Biochemist: The binder covers a mostly helical patch on our target, a DUF559 domain-containing protein from a Caulobacteraceae bacterium.

The target sequence is MKPATKFEILWRSLGGCELKKEYQFAPKRKFRMDYYGETNGKRFCVELEGGIYVRGRHTRPSGFLRDMEKYNLAAQLGIFVFRIPSHNISAEWIVPILKGLK

The starting minibinder is MELKELIKEFFKDGGDLEEFFEKFGNSMSKEDKENFLYVVEKHKEFAKTGSKEDREDFLEILAQVLEVFQERLKEKQ

Folding the sequences together gives this model.
Amino acid sequence: MKPATKFEILWRSLGGCELKKEYQFAPKRKFRMDYYGETNGKRFCVELEGGIYVRGRHTRPSGFLRDMEKYNLAAQLGIFVFRIPSHNISAEWIVPILKGLK
Amino acid sequence: MELKELIKEFFKDGGDLEEFFEKFGNSMSKEDKENFLYVVEKHKEFAKTGSKEDREDFLEILAQVLEVFQERLKEKQ
């Protein structure tokens, strides 16, 4: 099963709010979030992080720096950033996010 | 016995998720019951068209969801 499919099933099954996929939160910078939501007066995103143990792309500093810029901008805009390893999509990672959004 | 093993035993001989819900659903909250209906629909989808891997992944998901529902009930009591 694809990581995105696992996440979406778990998120909704556990009572997560509706999410927008591939949400462009900063159009001029072409930054996108895997999932974006708003609940209880909070703006947030969830990022599924691939390639954590196989870092073939870690030799590209521009991609790494772009992620830093993206997440700093999200923080400036008041968007909570949550990150889940895509190879371990589970309730262990999702339940704390849901509790934090209450 | 762990909940995951109970789920595997129940579905080993072709049990369905609606029958499982009738046996175990009485203790779920209203919100958790509504979310469980979503899980039932996904189970039907993977039972029809899913690969063996997709069905196994779904059973893992189901076990995790039901464990969370049980924990929520304990916190209410």

How do they meet?

Structural biologist: Binder helices 3 and 4 lie across the target's M1, K6, I9, L10, R12, S13 and L14, with helix 4 also reaching S90, A91 and V95. All structures and binding outcomes here are computed, not measured. Each step substitutes binder residues in the baseline, the best design so far.

Biochemist: What is your verdict on Y to Q at position 38 with R to W at position 72: help, hindrance or neither?

Structural biologist: A predicted hindrance. Y38, in helix 3, rests against the target's I9 and R12, whereas glutamine finds no stable partner. W72, in helix 4, touches target L14 but loses arginine's hydrogen bond to that backbone. Either loss could matter.

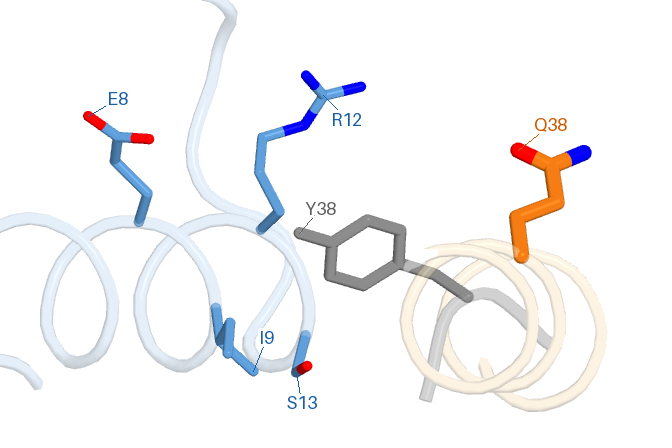
Y to Q at position 38 near E8, I9, R12 and S13, with the old side chain gray, the new orange and target residues blue. Each close-up shows one of several predicted models, with close polar atoms joined by dashes; the text goes by what most predictions agree on, which may be fewer bonds.

Biochemist: Briefly: V to E at position 65, E to K at position 75, and binding?

Structural biologist: Severely impaired, in the prediction, with no reliable placement of the binder. V65 sits against the target's S13 and L14, while E75 only grazes its K99. Burying a charge at 65 is the likelier problem.

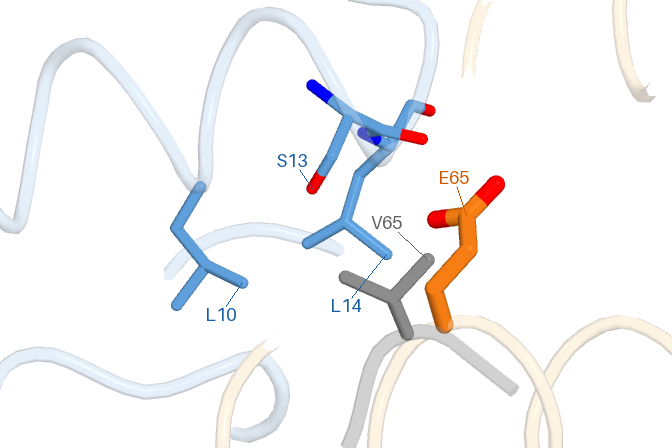
V to E at position 65, beside target L10, S13 and L14.

Biochemist: Does Q to R at position 64 with V to L at position 68 leave affinity intact?

Structural biologist: No, predicted affinity drops sharply, and the binding mode becomes uncertain. Q64 hydrogen-bonds to the target's A91 backbone, and V68 nestles against its L14 and V95. Larger side chains may not fit there.

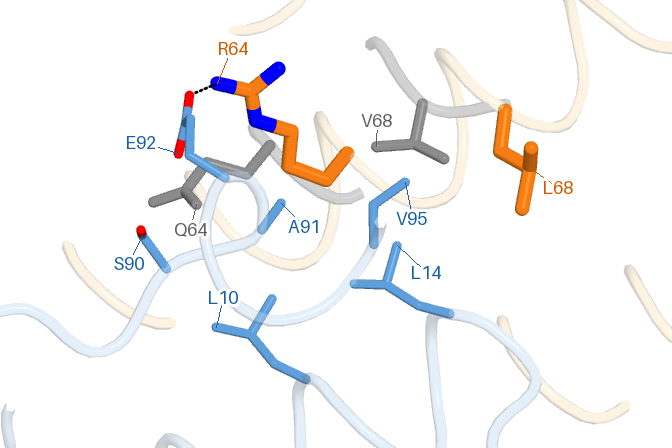
Q to R at position 64 and V to L at position 68, near target L14, S90, A91 and V95.

Biochemist: Your verdict on Y to V at position 38 and R to I at position 72?

Structural biologist: A large hindrance to predicted binding. V38 keeps the target's R12 but no longer reaches its I9, and isoleucine's side chain cannot hydrogen-bond to its L14 backbone.

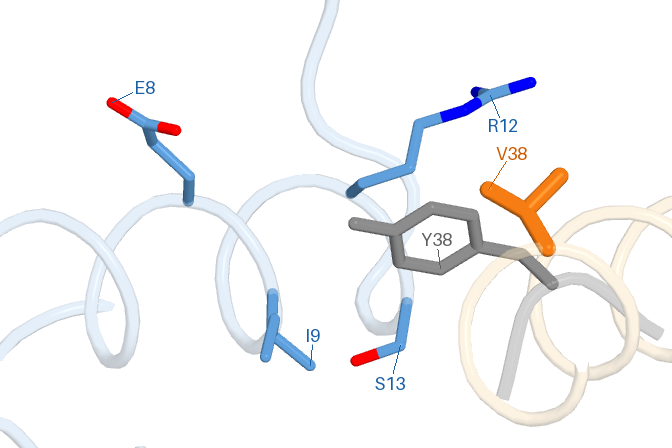
Y to V at position 38, near target I9, R12 and S13.

Biochemist: And Y to I at position 38 with R to K at position 72?

Structural biologist: Modelled binding is greatly impaired. I38 also meets only target R12, and K72 holds no lasting contact. Hydrophobicity at 38 and positive charge at 72 apparently do not suffice together.

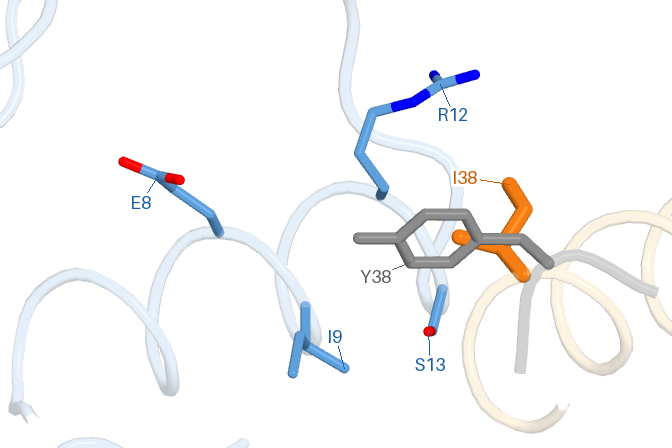
Y to I at position 38, near target I9, R12 and S13.

Biochemist: Does affinity survive E to L at position 53, D to N at position 57 and F to N at position 69?

Structural biologist: No, computed affinity falls steeply. D57 hydrogen-bonds to the target's M1 backbone and forms a salt bridge with its K6; neutral asparagine merely leans on M1. Binder E60 pairs with K6 instead, evidently without compensating. Faint contacts at 53 and 69 vanish too.

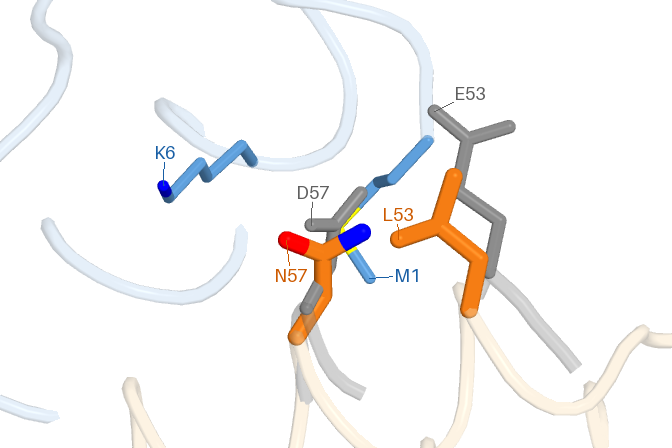
D to N at position 57 and E to L at position 53, near target M1 and K6.

Biochemist: Help or hindrance: Y to A at position 38 with V to E at position 65?

Structural biologist: A major predicted hindrance, leaving no trustworthy arrangement. Alanine removes the ring covering target I9 and R12, and glutamate again puts charge beside its greasy L14.

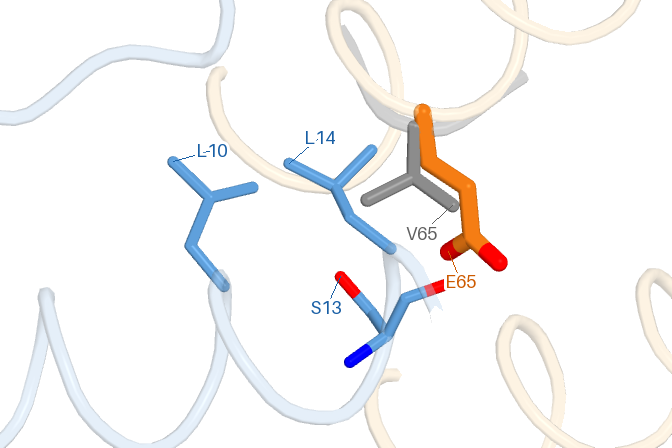
V to E at position 65, beside target L10, S13 and L14.

Biochemist: Briefly: D to W at position 57, I to D at position 61 and E to S at position 75?

Structural biologist: Expected binding is badly impaired, and the binder has no settled position. Tryptophan removes the charge facing target K6, while aspartate brings one to where I61 lies against its M1, K6 and L10. Both look ill suited.

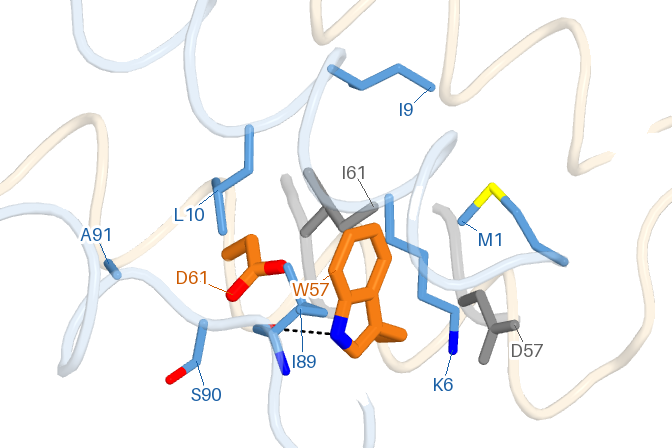
I to D at position 61 and D to W at position 57, near target M1, K6 and L10.

Biochemist: Is affinity intact with N to F at position 35 and F to W at position 46?

Structural biologist: No, predicted affinity plunges, without a dependable model of the complex. N35 abuts the target's S13, and F46 covers its M1 and I9. Bigger side chains may crowd either end of helix 3.

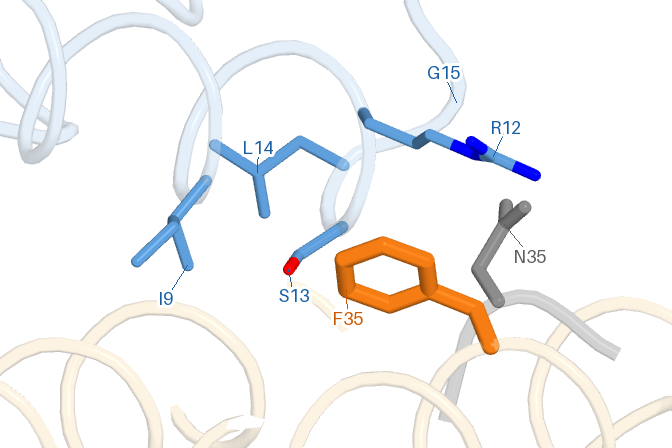
N to F at position 35 near target R12 and S13, with the variant laid onto the earlier design's pose.

Biochemist: Your verdict on N to V at position 35 with D to Y at position 57?

Structural biologist: A severe hindrance to predicted binding, again without convincing docking. Tyrosine removes the carboxylate serving target M1 and K6, and branched valine may sit poorly against its S13.

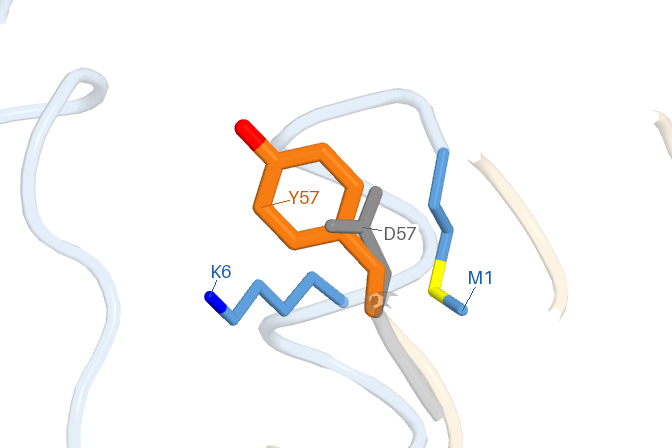
D to Y at position 57, near target M1 and K6.

Biochemist: What about D to G at position 57, I to G at position 61 and F to M at position 69?

Structural biologist: They heavily impair modelled binding, and no credible placement emerges. The glycines strip away side chains touching target M1, K6 and L10, and may also loosen helix 4.

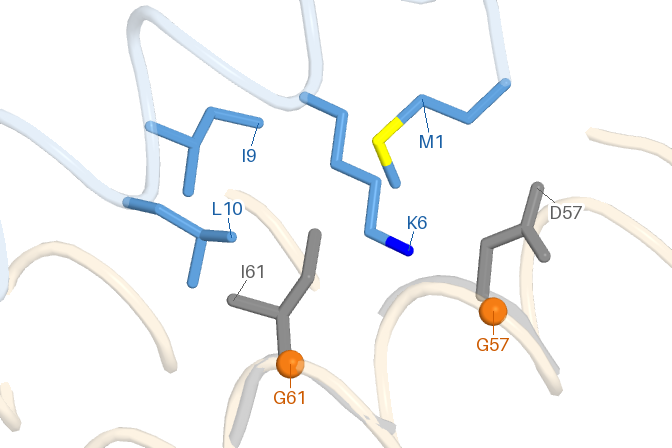
I to G at position 61 and D to G at position 57, near target M1, K6 and L10.

Biochemist: Does T to N at position 49 with L to I at position 73 preserve affinity?

Structural biologist: Predicted affinity actually increases, so this becomes the baseline. Neither position holds a stable target contact, before or after. Binder Y38 gains the target's S13, while binder D54 loses its hydrogen bond to M1. The contacts do not really explain the gain.

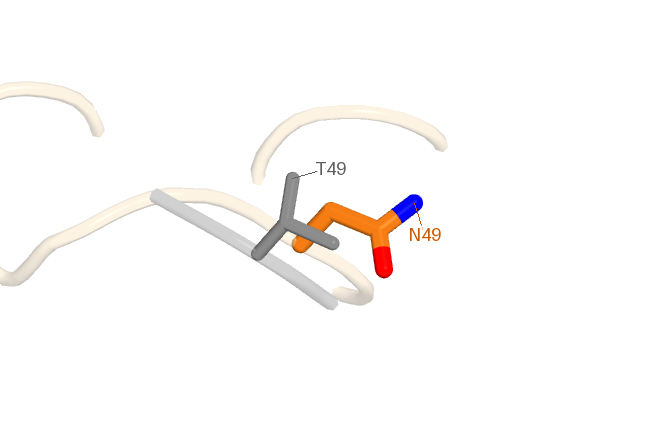
T to N at position 49, with no target residue close enough to draw.

Biochemist: Help or hindrance: Y to K at position 38 with E to Q at position 75?

Structural biologist: A hindrance, by prediction. Lysine gives up tyrosine's hold on target I9, R12 and S13, and may be repelled by R12. Binder N35 loses its contacts too, and Q75 no longer brushes the target's K99.

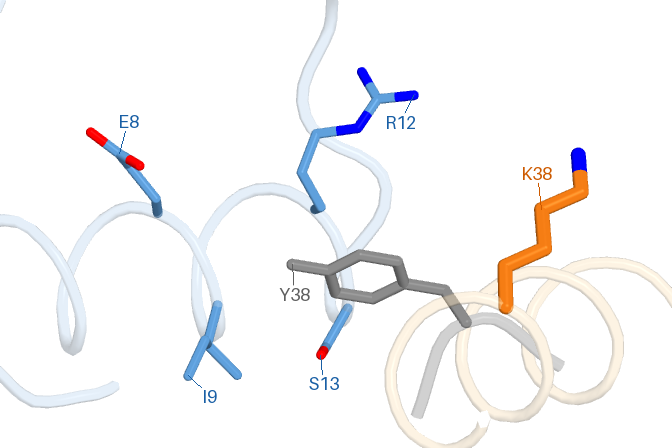
Y to K at position 38, near target I9, R12 and S13.

Biochemist: Briefly: E to Y at position 31, E to M at position 53 and R to W at position 72?

Structural biologist: Computed binding is strongly impaired. Y31 gains a hydrogen bond to the target's G15 backbone, and 53 stays marginal, but W72 only skims its L14. Losing arginine's hydrogen bond may outweigh the new one.

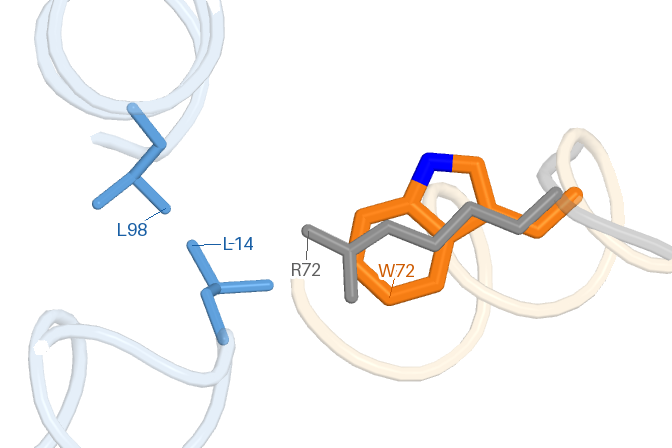
R to W at position 72, near target L14 and L98.

Biochemist: Does affinity hold with Y to E at position 38 and D to M at position 54?

Structural biologist: No, predicted affinity drops. E38 forms a salt bridge with target R12 but abandons its I9 and S13, while 54 still just grazes M1. Charge pairing seems a poor exchange for the ring's broad coverage.

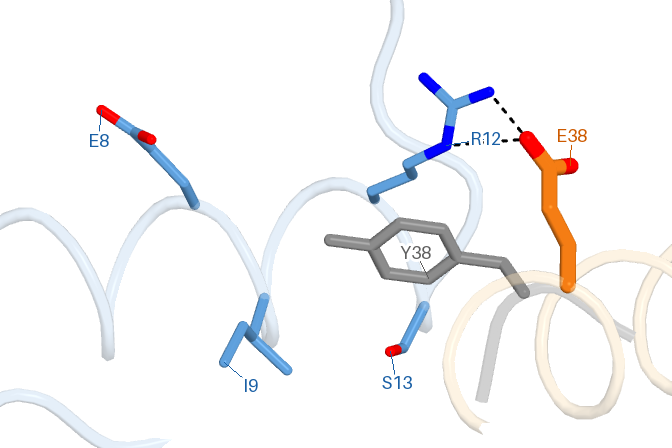
Y to E at position 38, near target I9, R12 and S13.

Biochemist: Your verdict on K to R at position 42, F to Y at position 58 and R to H at position 72?

Structural biologist: A predicted hindrance. R42 and Y58 settle more firmly on the target's I9 and M1 respectively, but histidine loses the hydrogen bond to its L14, perhaps for lack of reach.

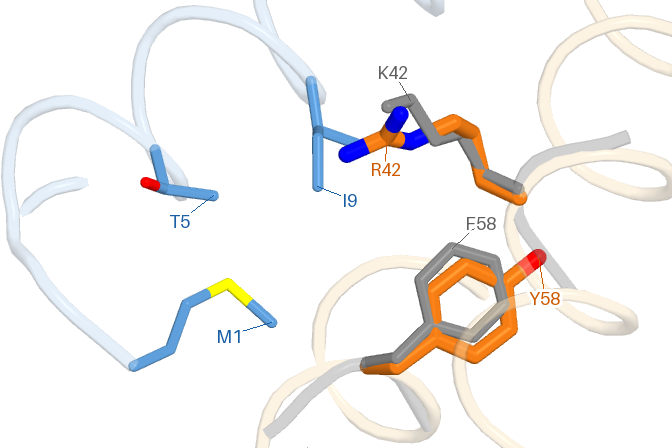
F to Y at position 58 and K to R at position 42, near target M1, T5 and I9.

Biochemist: And N to A at position 35, I to L at position 61 and F to Y at position 69?

Structural biologist: They improve predicted binding and join the baseline. A35 keeps the target's S13, though it loses a hydrogen bond that N35 makes to R12 in the outgoing baseline. L61 trades target M1 for I9, retaining K6 and L10, and binder F58 also closes onto I9. Where F69 scarcely touches, tyrosine hydrogen-bonds to the S13 backbone. Better packing and that bond plausibly help, but no substitution is isolated.

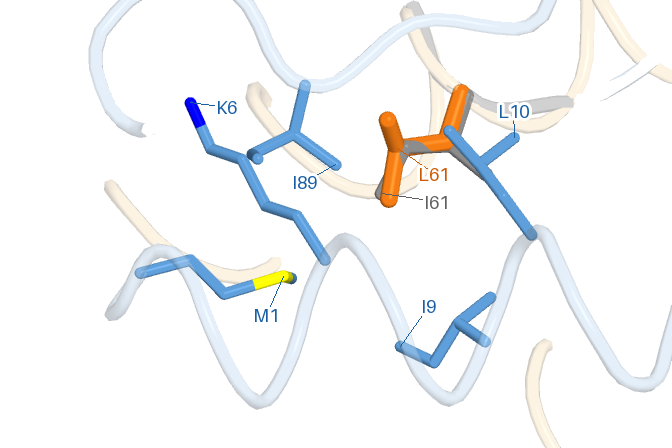
I to L at position 61, near target M1, K6, I9 and L10.

Biochemist: Is affinity intact after F to M at position 46, E to W at position 53 and R to Q at position 72?

Structural biologist: No, expected affinity falls a long way. M46 leaves target M1 and I9 for T5, and although W53 covers both, Q72 loses the L14 hydrogen bond. Binder A35 and V39 also lift off S13, suggesting a shifted fit.

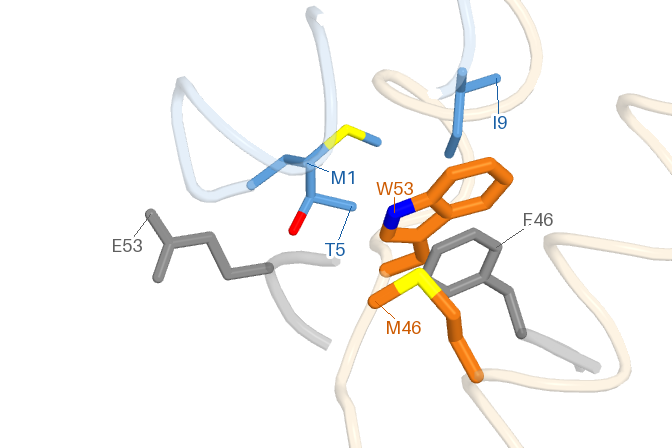
F to M at position 46 and E to W at position 53 near target M1, T5 and I9, with the old binder laid onto the new pose.

Biochemist: Help or hindrance: K to Q at position 42, F to Y at position 46 and V to I at position 65?

Structural biologist: A large predicted hindrance. I65 adds target L10, but Q42 and Y46 both let go of its I9, with tyrosine turning toward T5. Disturbed packing around I9 may be responsible, although binder H43 moves in there.

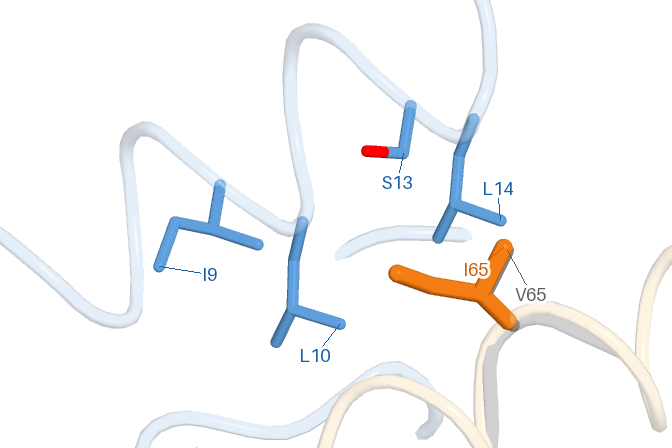
V to I at position 65, near target L10, S13 and L14.

Biochemist: Which design comes out best overall?

Structural biologist: The one combining A35, N49, L61, Y69 and I73, with a confidently modelled interface and better predicted binding than the start.

Its sequence is MELKELIKEFFKDGGDLEEFFEKFGNSMSKEDKEAFLYVVEKHKEFAKNGSKEDREDFLELLAQVLEVYQERIKEKQ

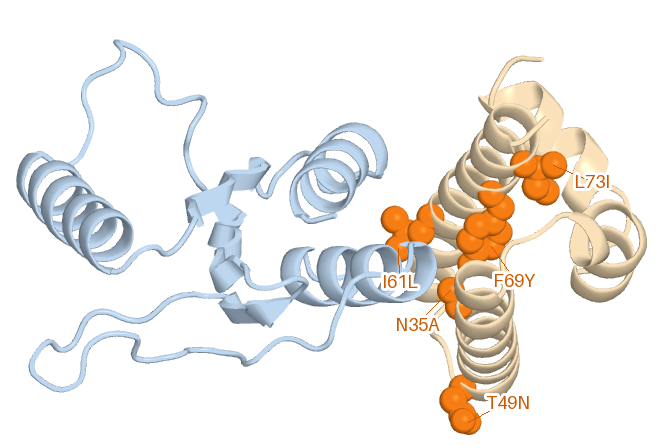
The final complex, with the target pale blue, the binder pale orange and side chains differing from the start as orange spheres.

Biochemist: So what does this target want from a binder?

Structural biologist: The predictions favor a snug, largely nonpolar cover over its I9, L10, S13 and L14: aromatic Y38 and F46, leucine at 61, compact valines at 39, 65 and 68, and small alanine at 35, supported by K42 and F58. Around that, they favor hydrogen bonds to the target backbone, from D54 and D57 to M1, Q64 to A91, Y69 to S13 and R72 to L14.

They disfavor charge at 61 or 65, glycines in helix 4, extra bulk at 35, 46, 64 or 68, and replacing Y38, D57 or R72. Since substitutions always come in groups, each single-position preference remains an inference.